User: The target is a tryptophan synthase subunit beta like protein from Pseudomonadota.

Target sequence: MPYVKRDPDGSIVAVSQSPTDGCSESLDPGDPQLRQFLGALSSGRSELQASDQAFVRVLEDVVDLLIDKGVILFTELPGSAQEKIMLRQRLRSELGSALDLLGDD

Starting antibody Fv, numbered sequentially along each chain: VH: QVQLQQSGAELVKPGASVKLSCKASGYAFTYYFMHWVKQRPGQGLEWIGEIYPFDGYTNYNQIFEGKATLTVDKSSTTAYLQLSSLTSEDSAVYYCARSRGYGRGFDYWGQGTSVTVSS VL: DIVMTQSPSSLTVTAGEKVTMTCKSSQSLYSEDYERNLLTWYQQIPGQPPKLLIYWASTRFSGVPDRFTGSGSGTDFTLTISSVQAEDLAVYYCQNELSGLYTFGVGTKLELK

Predicted structure:
């Protein structure tokens, strides 16, 4: 039984599985307002995940720039960082190759 | 600084196999893909395949599957191209070349190894 | 499969002239992931291995003279040499790096009169 907290306008701003921390109103799990609130939270998580993926590309670009300028050597990175970067590059190349074969006429 | 040193010319008989080497130095060997490229006399460039020395991942041009095998030895920073069941069509210069990926091009190339297949 | 078409097949020019050659791909080389056109130009001087000139359609590789200019996007790309010099006698290749097949064009041969 979910419990909700509302703002002065009546909009749901928090949800809890117990009646604590200002979440005192119980709602049916199928309540339209509750489902709308949960959908907005899920959409926000998807945007954060997409941003994280794009940021990894930026990090790789920064590493490559520093190597190109001779500021660092790739081997100066921690070993786990080296492995993660190389694994990500290999996976990206493998996926690109598979998709190109499927996109063949 | 960055250097790819390839093995010497090969004169081989039809039906044999040959293994070409490409010794890399001056950079982090596992960070870059190694590519192999074929060039027949007076002709253009033909991509054979790539290997990622980090984990040995390979990707081949379809027309070289069954003909070419790419391997690496990380301890000697050496890449290998093995060609099997040689025919006169395999007579060419074979290059190794490294690439970071991401469309950055093949930035350093070996000097090439000439393979001549004659009966 | 991405087909790379280069034109012309050869050019004969006088030193100091401006040279333009083209490369056309059968499909767009723009990568959303890399936010680049993954088109590469190489120079091959007779008897030597190829050398990287231009990557990402317009970025010169380190040490490449600024008389070499890459341009274009999508399917249509151009390499321009603003004032040809004797050492520019070579075959020029374009290459697709969008697909996992790394297809080369057949090359444009540059000759001096």
């Amino acid at each position: 039984m979910p419990y909700v907290k509302r703002d002065p306008d009546g909009s749901i701003v928090a949800v809890s599985q117990s009646p604590t921390d200002g979440c005192s109103e119980s709602l049916d799990p199928g309540d339209p307002q509750l489902r709308q609130f949960l959908g907005a939270l899920s959409s926000g998580r998807s945007e954060l995940q997409a941003s994280d993926q794009a940021f990894v590309r930026v990090l790789e670009d920064v590493v490559d720039l520093l190597i190109d300028k001779g500021v660092i050597l790739f081997t100066e990175l921690p070993g786990s960082a080296q492995e993660k970067i190389m694994l990500r590059q290999r996976l990206r190349s493998e996926l690109g190759s598979a998709l190109d074969l499927l996109g063949d006429d | 600084q960055v250097q790819l040193q390839q093995s010497g010319a090969e004169l081989v008989k039809p039906g044999a196999s040959v293994k070409l080497s490409c010794k890399a130095s001056g950079y982090a060997f596992t960070y870059y893909f190694m590519h192999w490229v074929k060039q027949r006399p007076g002709q253009g460039l033909e991509w054979i395949g790539e290997i990622y020395p980090f984990d040995g991942y390979t990707n081949y041009n379809q027309i070289f599957e069954g003909k070419a095998t790419l391997t690496v030895d990380k301890s000697s920073t050496t890449a290998y191209l093995q060609l099997s069941s040689l025919t006169s069509e395999d007579s060419a210069v074979y290059y190794c070349a490294r690439s970071r990926g991401y469309g950055r091009g093949f930035d350093y190339w070996g000097q090439g190894t000439s393979v001549t297949v004659s009966s | 499969d991405i087909v790379m078409t280069q034109s012309p097949s050869s050019l004969t020019v006088t030193a100091g002239e401006k040279v333009t050659m083209t490369c056309k791909s059968s499909q767009s080389l723009y990568s959303e992931d890399y936010e680049r056109n993954l088109l590469t130009w190489y120079q091959q001087i007779p008897g030597q291995p190829p050398k990287l000139l231009i990557y990402w359609a317009s970025t010169r590789f380190s040490g490449v003279p600024d008389r070499f200019t890459g341009s274009g996007s999508g399917t249509d790309f151009t390499l321009t040499i603003s004032s040809v010099q004797a050492e520019d006698l070579a075959v020029y290749y374009c290459q697709n790096e969008l697909s996992g097949l790394y297809t080369f064009g057949v090359g444009t041969k540059l000759e001096l009169k």

Advisor: Every structure and binding outcome here comes from computation rather than experiment.

User: How does heavy Y31W/F33W affect affinity for the target?

Advisor: Predicted affinity falls sharply. In the parent, the best design so far, heavy Tyr31 hydrogen-bonds to target Asp64 and rests against Ile67 and Phe74, while heavy Phe33 meets target Gln89 and Ser93. Tryptophan is bulkier and lacks tyrosine's hydroxyl, but the mutant cannot be placed reliably, so the cause is unclear.

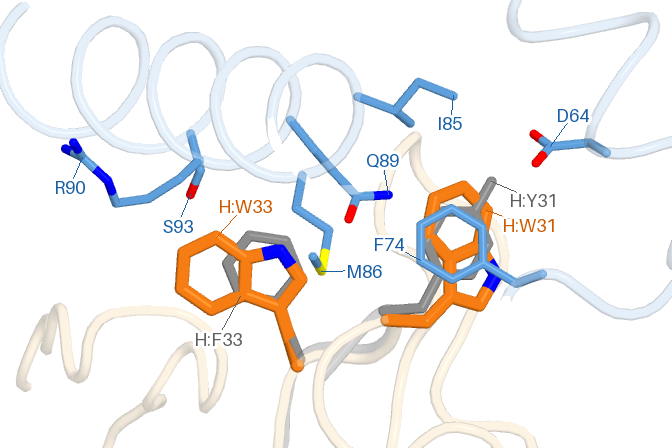
Heavy Y31W/F33W near target Asp64, Phe74 and Gln89, with old side chains gray, new ones orange and target residues blue. In every panel, a dashed line is a polar contact in that particular model; the text counts only contacts that most of the models share.

User: Suppose heavy Y52V/Y57R is introduced. Is binding predicted to drop?

Advisor: Yes, it is predicted to drop steeply. The parent's heavy Tyr52 lies against target Met86, Gln89 and Arg90, and heavy Tyr57 against target Arg90 and Glu94. The mutant has no dependable pose. Losing both rings may cost packing, and target Arg90 may repel the new arginine.

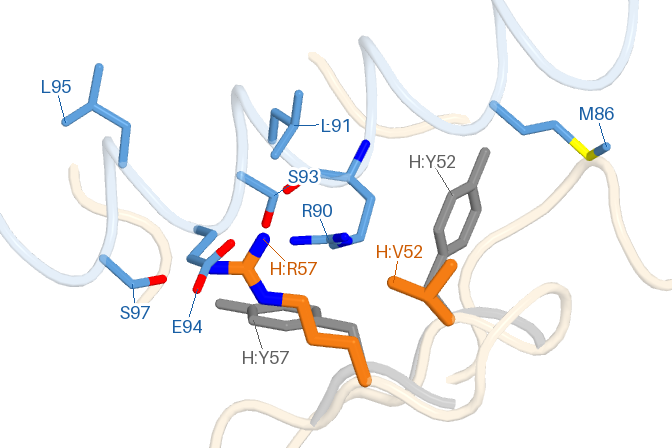
Heavy Y52V/Y57R overlaid on the parent's pose, near target Met86, Arg90 and Glu94.

User: Is heavy T30H/D55R something I'd regret ordering?

Advisor: Probably, as predicted binding gets worse. Heavy Thr30 only grazes target Met86, whereas heavy Asp55 forms a salt bridge with target Arg90. Turning that attraction into repulsion is a plausible cause, although the mutant's placement is uncertain and the histidine could contribute.

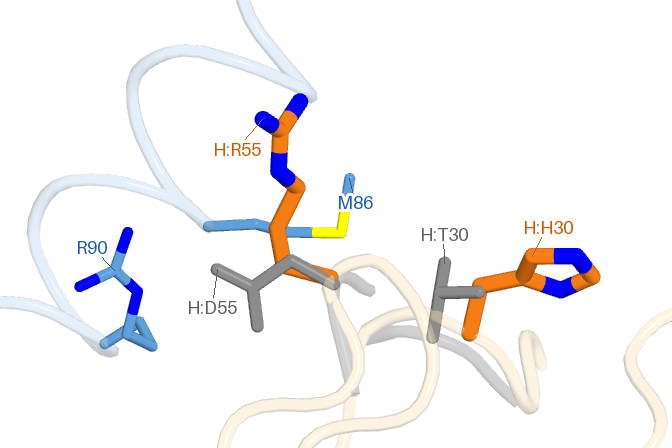
Heavy T30H/D55R overlaid on the parent's pose, near target Met86 and Arg90.

User: Is heavy D55T/N59E worse at binding than the parent?

Advisor: Yes, it is predicted to be far worse, with no trustworthy pose. Neutral threonine cannot keep the salt bridge to target Arg90, and glutamate replaces an amide that hydrogen-bonds to target Ser97. Both mutants lacking heavy Asp55 suffer, suggesting its charge matters, though neither changes it alone.

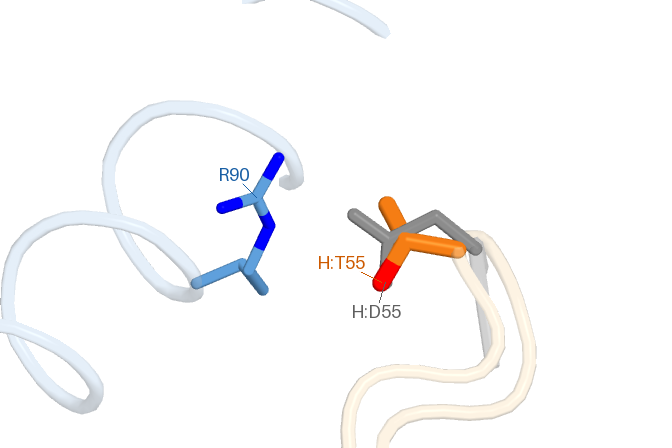
Heavy D55T overlaid on the parent's pose, beside target Arg90.

User: Up, down or flat: how does heavy G101L/R104K affect binding?

Advisor: Up, by prediction, and this mutant becomes the parent. In CDR-H3, heavy Gly101 scarcely reaches target Gln89, while leucine packs against both Gln89 and Asp64. The salt bridges also rearrange: heavy Arg104 pairs with target Asp68, but its lysine replacement takes target Asp64, and heavy Arg100 picks up Asp68. Added packing, better charge pairing or both may outweigh the contacts that heavy Phe33 and Tyr102 lose with target Gln89.

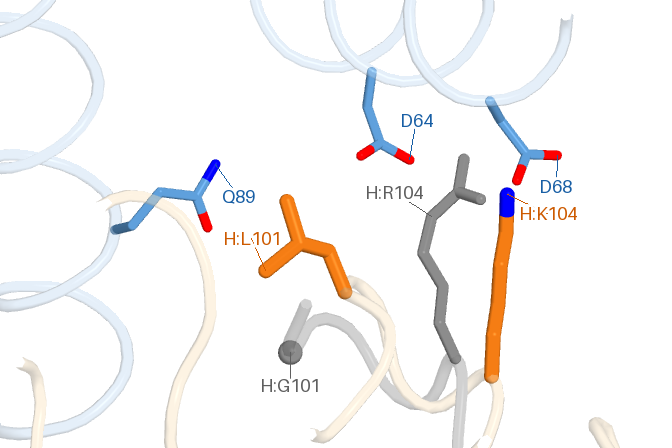
Heavy G101L/R104K with target Asp64, Asp68 and Gln89.

User: What does light D33E/S99P do to affinity?

Advisor: Predicted affinity increases, and both edits are carried forward. Light Asp33 forms salt bridges with target Arg57 and Arg92. The longer glutamate keeps only the Arg92 bridge, but packs against both arginines and retains a backbone hydrogen bond with Arg57. Light Ser99 has no consistent contact in the parent, whereas proline leans on target Arg92. Heavy Glu50 also gains a hydrogen bond to target Ser93. Closer packing around the arginines may explain the gain, though neither edit can be credited alone.

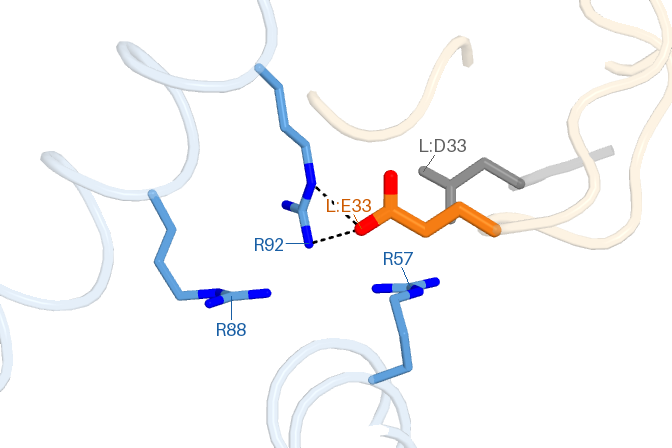
Light D33E with target Arg57, Arg88 and Arg92.

User: Assume heavy L101G/K104R is introduced. Is binding expected to drop?

Advisor: Yes, it is expected to drop, so heavy Leu101 and Lys104 stay. Returning to glycine gives up packing on target Gln89, and arginine bridges only to target Asp68, where this parent's lysine reaches Asp64 too. Heavy Arg100 regains its bridge to target Asp64, apparently without making up the loss. The reversal supports the pair without separating its members.

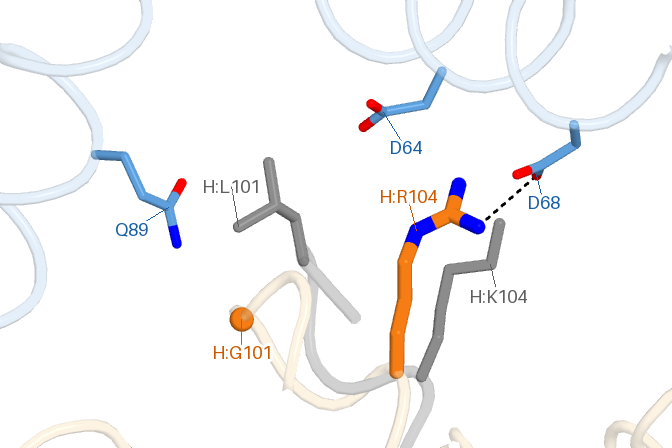
Heavy L101G/K104R with target Asp64, Asp68 and Gln89.

User: Would I regret ordering heavy Y52L, binding-wise?

Advisor: No, predicted binding improves, making this the new parent. Tyrosine touches target Met86, Gln89 and Arg90, while leucine keeps only Met86, a good hydrophobic match. Some neighboring packing is lost, but heavy Tyr31 gains a hydrogen bond to target Asp64 and contact with Met86, and heavy Phe54 reaches target Phe74. Leucine may let these loops settle more favorably. The earlier loss with valine here could reflect its shorter, beta-branched shape or the accompanying heavy Y57R.

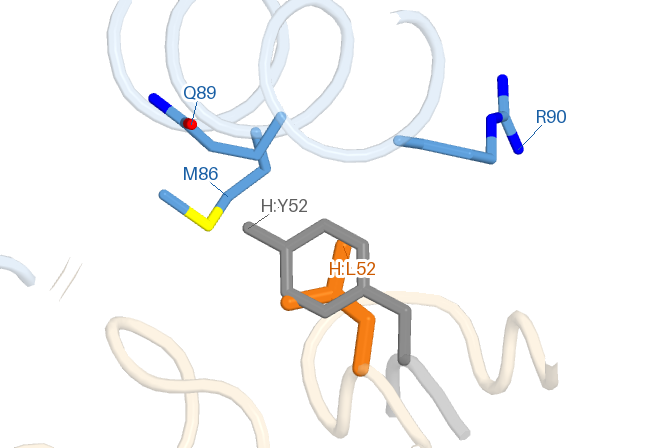
Heavy Y52L with target Met86, Gln89 and Arg90.

User: Does heavy Y31V/Y102W bind less well than the parent?

Advisor: Yes, computed binding is much weaker. Heavy Val31 still touches target Phe74 and Met86, but loses tyrosine's contact with Ile67 and hydrogen bond to Asp64. Heavy Trp102 gives up target Arg57 and Gln89, while gaining Val63 and a hydrogen bond to Glu60. Heavy Phe54 also loses target Phe74 and Gln82. Either tyrosine may supply a fit that the new contacts cannot replace.

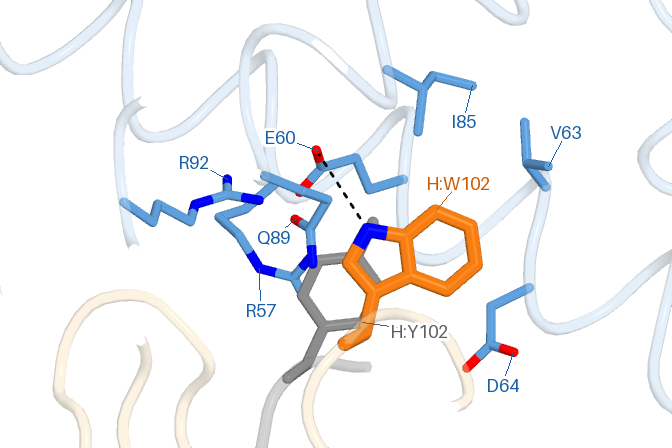
Heavy Y102W with target Arg57, Glu60, Val63, Asp64 and Gln89.

User: Up, down or flat for light L101R?

Advisor: Flat in the predictions, so the parent stays. Both side chains lie against target Gly96 and Asp100. Arginine adds a salt bridge to Asp100, while light Asp1 loses its backbone hydrogen bond there. These changes may cancel, or the bridge may only repay the cost of taking its charges out of water.

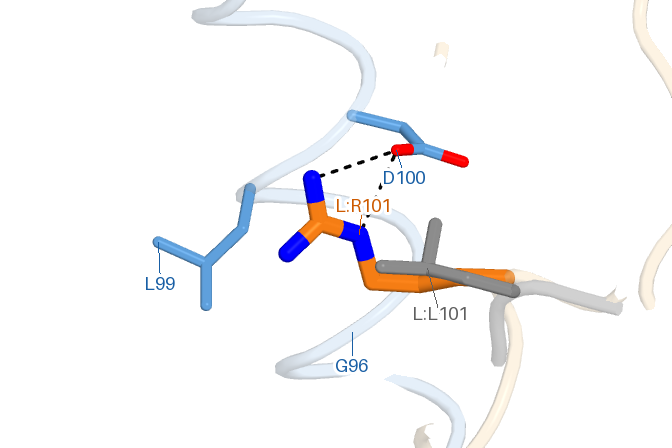
Light L101R with target Gly96, Leu99 and Asp100.

User: Evaluate the effect of heavy F33W/Y102L on affinity.

Advisor: There is no discernible effect on predicted affinity, and neither edit is kept. Heavy Trp33 extends phenylalanine's contact with target Gln89 to Arg90 and Ser93. Heavy Leu102 holds on to target Glu60 and Asp64 but loses Arg57 and Gln89. Gains may offset losses, and tyrosine at heavy 102 appears dispensable in this combination.

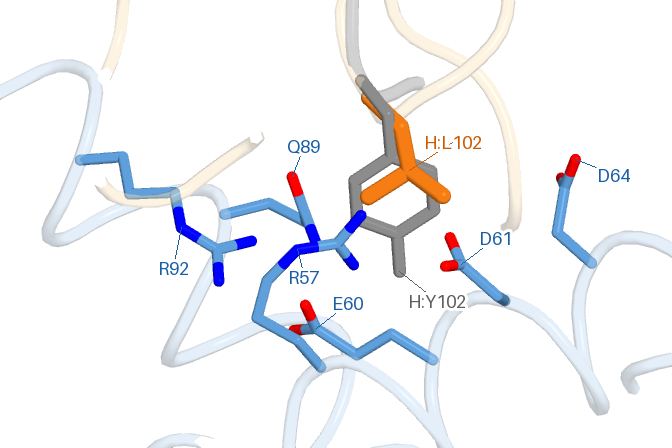
Heavy Y102L with target Arg57, Glu60, Asp64 and Gln89.

User: With heavy A28D, is binding predicted to drop?

Advisor: No, it is predicted to stay level, and the parent is unchanged. Alanine just brushes target Phe74, whereas aspartate sits against target Leu73 and Phe74 and hydrogen-bonds to the latter's backbone. The extra contacts bring no evident benefit, perhaps because placing a charge beside hydrophobic residues has a cost.

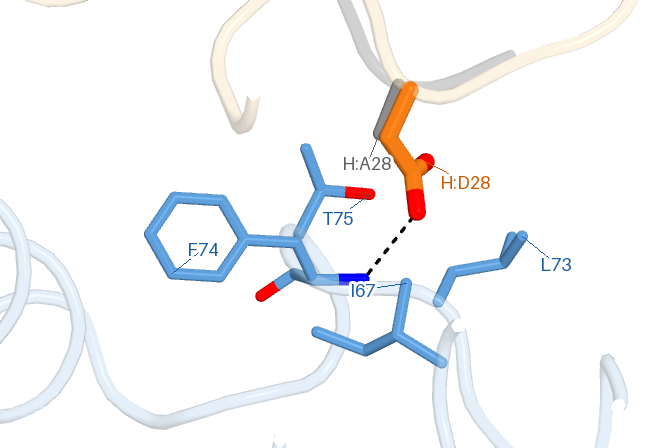
Heavy A28D with target Ile67, Leu73, Phe74 and Thr75.

User: Is heavy A28D/F33W an order I'd regret?

Advisor: Not really. Predicted binding is about the same, and the parent stays. Heavy Asp28 repeats its contacts, and heavy Trp33 adds target Ser93, but heavy Tyr102 loses its hold on target Gln89. Since heavy A28D alone is level, the tryptophan looks neutral too.

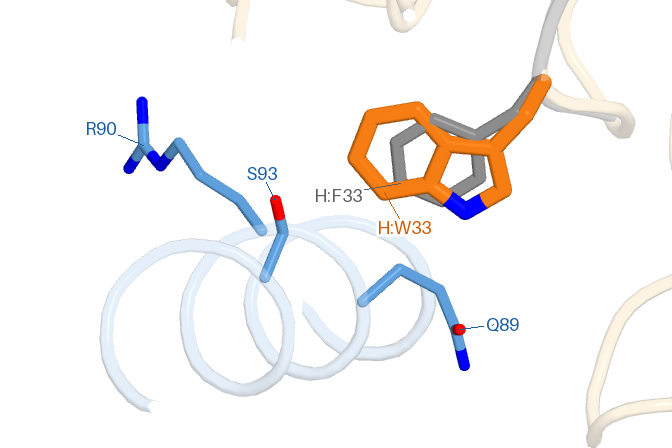
Heavy F33W with target Gln89, Arg90 and Ser93.

User: Is heavy Y31Q/light G100I a poorer binder than the parent?

Advisor: Yes, it is predicted to be far poorer, and its pose is unresolved. Heavy Tyr31 offers a ring to target Ile67, Phe74 and Met86 and a hydrogen bond to Asp64, a combination glutamine is unlikely to match. Light Gly100 skims target Ser93 and Ser97, where isoleucine might not fit. Either edit could be responsible.

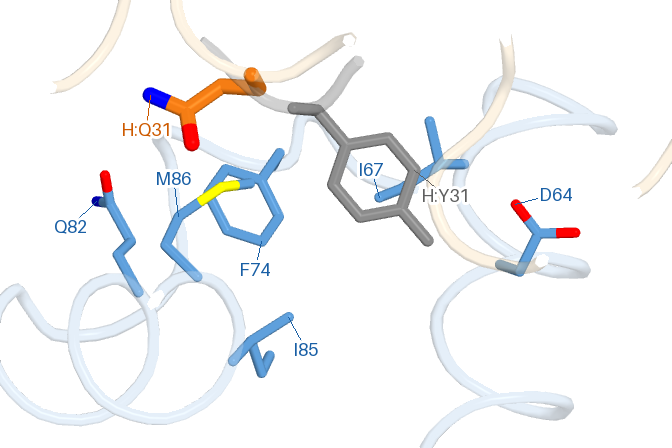
Heavy Y31Q with target Asp64, Ile67, Phe74 and Met86.

User: Does binding go up, go down or stay flat with heavy F33W/light L101R?

Advisor: Modelled binding stays flat, so neither edit is adopted. Tryptophan again adds target Arg90 and Ser93, and arginine bridges to target Asp100 and touches Leu99. Meanwhile, heavy Tyr31 and Tyr102 lose packing on target Met86 and Gln89, respectively. The repeated tolerance of heavy Trp33 points toward Y31W as the trouble in heavy Y31W/F33W, although that mutant has a different parent.

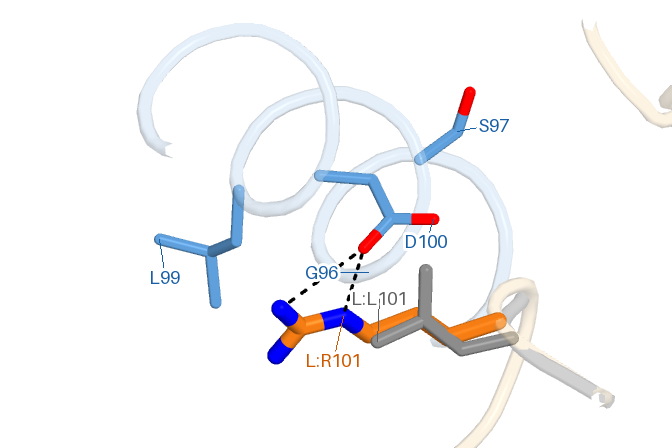
Light L101R with target Gly96, Ser97, Leu99 and Asp100.

User: Which design comes out best overall?

Advisor: It carries heavy Y52L/G101L/R104K and light D33E/S99P, and is predicted to bind far better than the starting antibody, with a confidently modelled interface.

Its sequence is: VH: QVQLQQSGAELVKPGASVKLSCKASGYAFTYYFMHWVKQRPGQGLEWIGEILPFDGYTNYNQIFEGKATLTVDKSSTTAYLQLSSLTSEDSAVYYCARSRLYGKGFDYWGQGTSVTVSS VL: DIVMTQSPSSLTVTAGEKVTMTCKSSQSLYSEEYERNLLTWYQQIPGQPPKLLIYWASTRFSGVPDRFTGSGSGTDFTLTISSVQAEDLAVYYCQNELPGLYTFGVGTKLELK

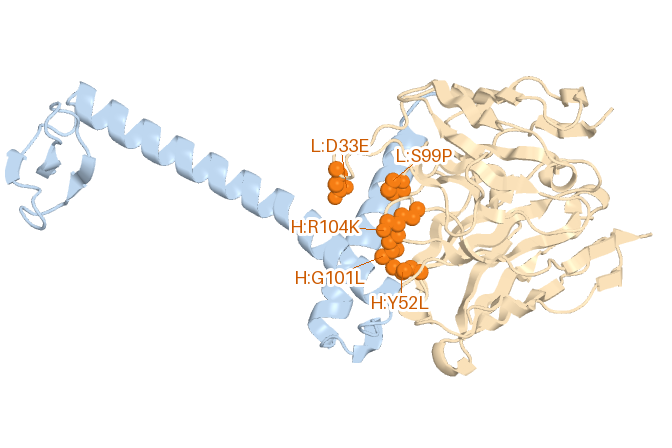
The final complex, with the target pale blue, the binder pale orange and side chains that differ from the start as orange spheres.

User: What does this target want from a binder?

Advisor: The predictions favor matched charges along a mostly helical site. Basic heavy Arg100 and Lys104 face target Asp68 and Asp64. Acidic heavy Asp55 pairs with target Arg90, and light Glu33 with target Arg88 and Arg92. Polar heavy Glu50 and Asn59 supply hydrogen bonds around target Ser93 and Ser97.

They also favor aromatic heavy Tyr31 and Phe54 against target Phe74 and Met86, with leucine at heavy 52, the only improvement traced to a single edit. Heavy Leu101 and Tyr102 cover target Gln89, heavy Tyr57 lies along target Arg90 and Glu94, and light Tyr34 and Pro99 pack against target Arg92.

The predictions argue against replacing heavy Tyr31, removing the acid at heavy 55 or putting arginine beside target Arg90, although each warning rests on paired edits. Extra contacts alone are not enough: heavy Asp28, heavy Trp33 and light Arg101 all add some without improving predicted binding.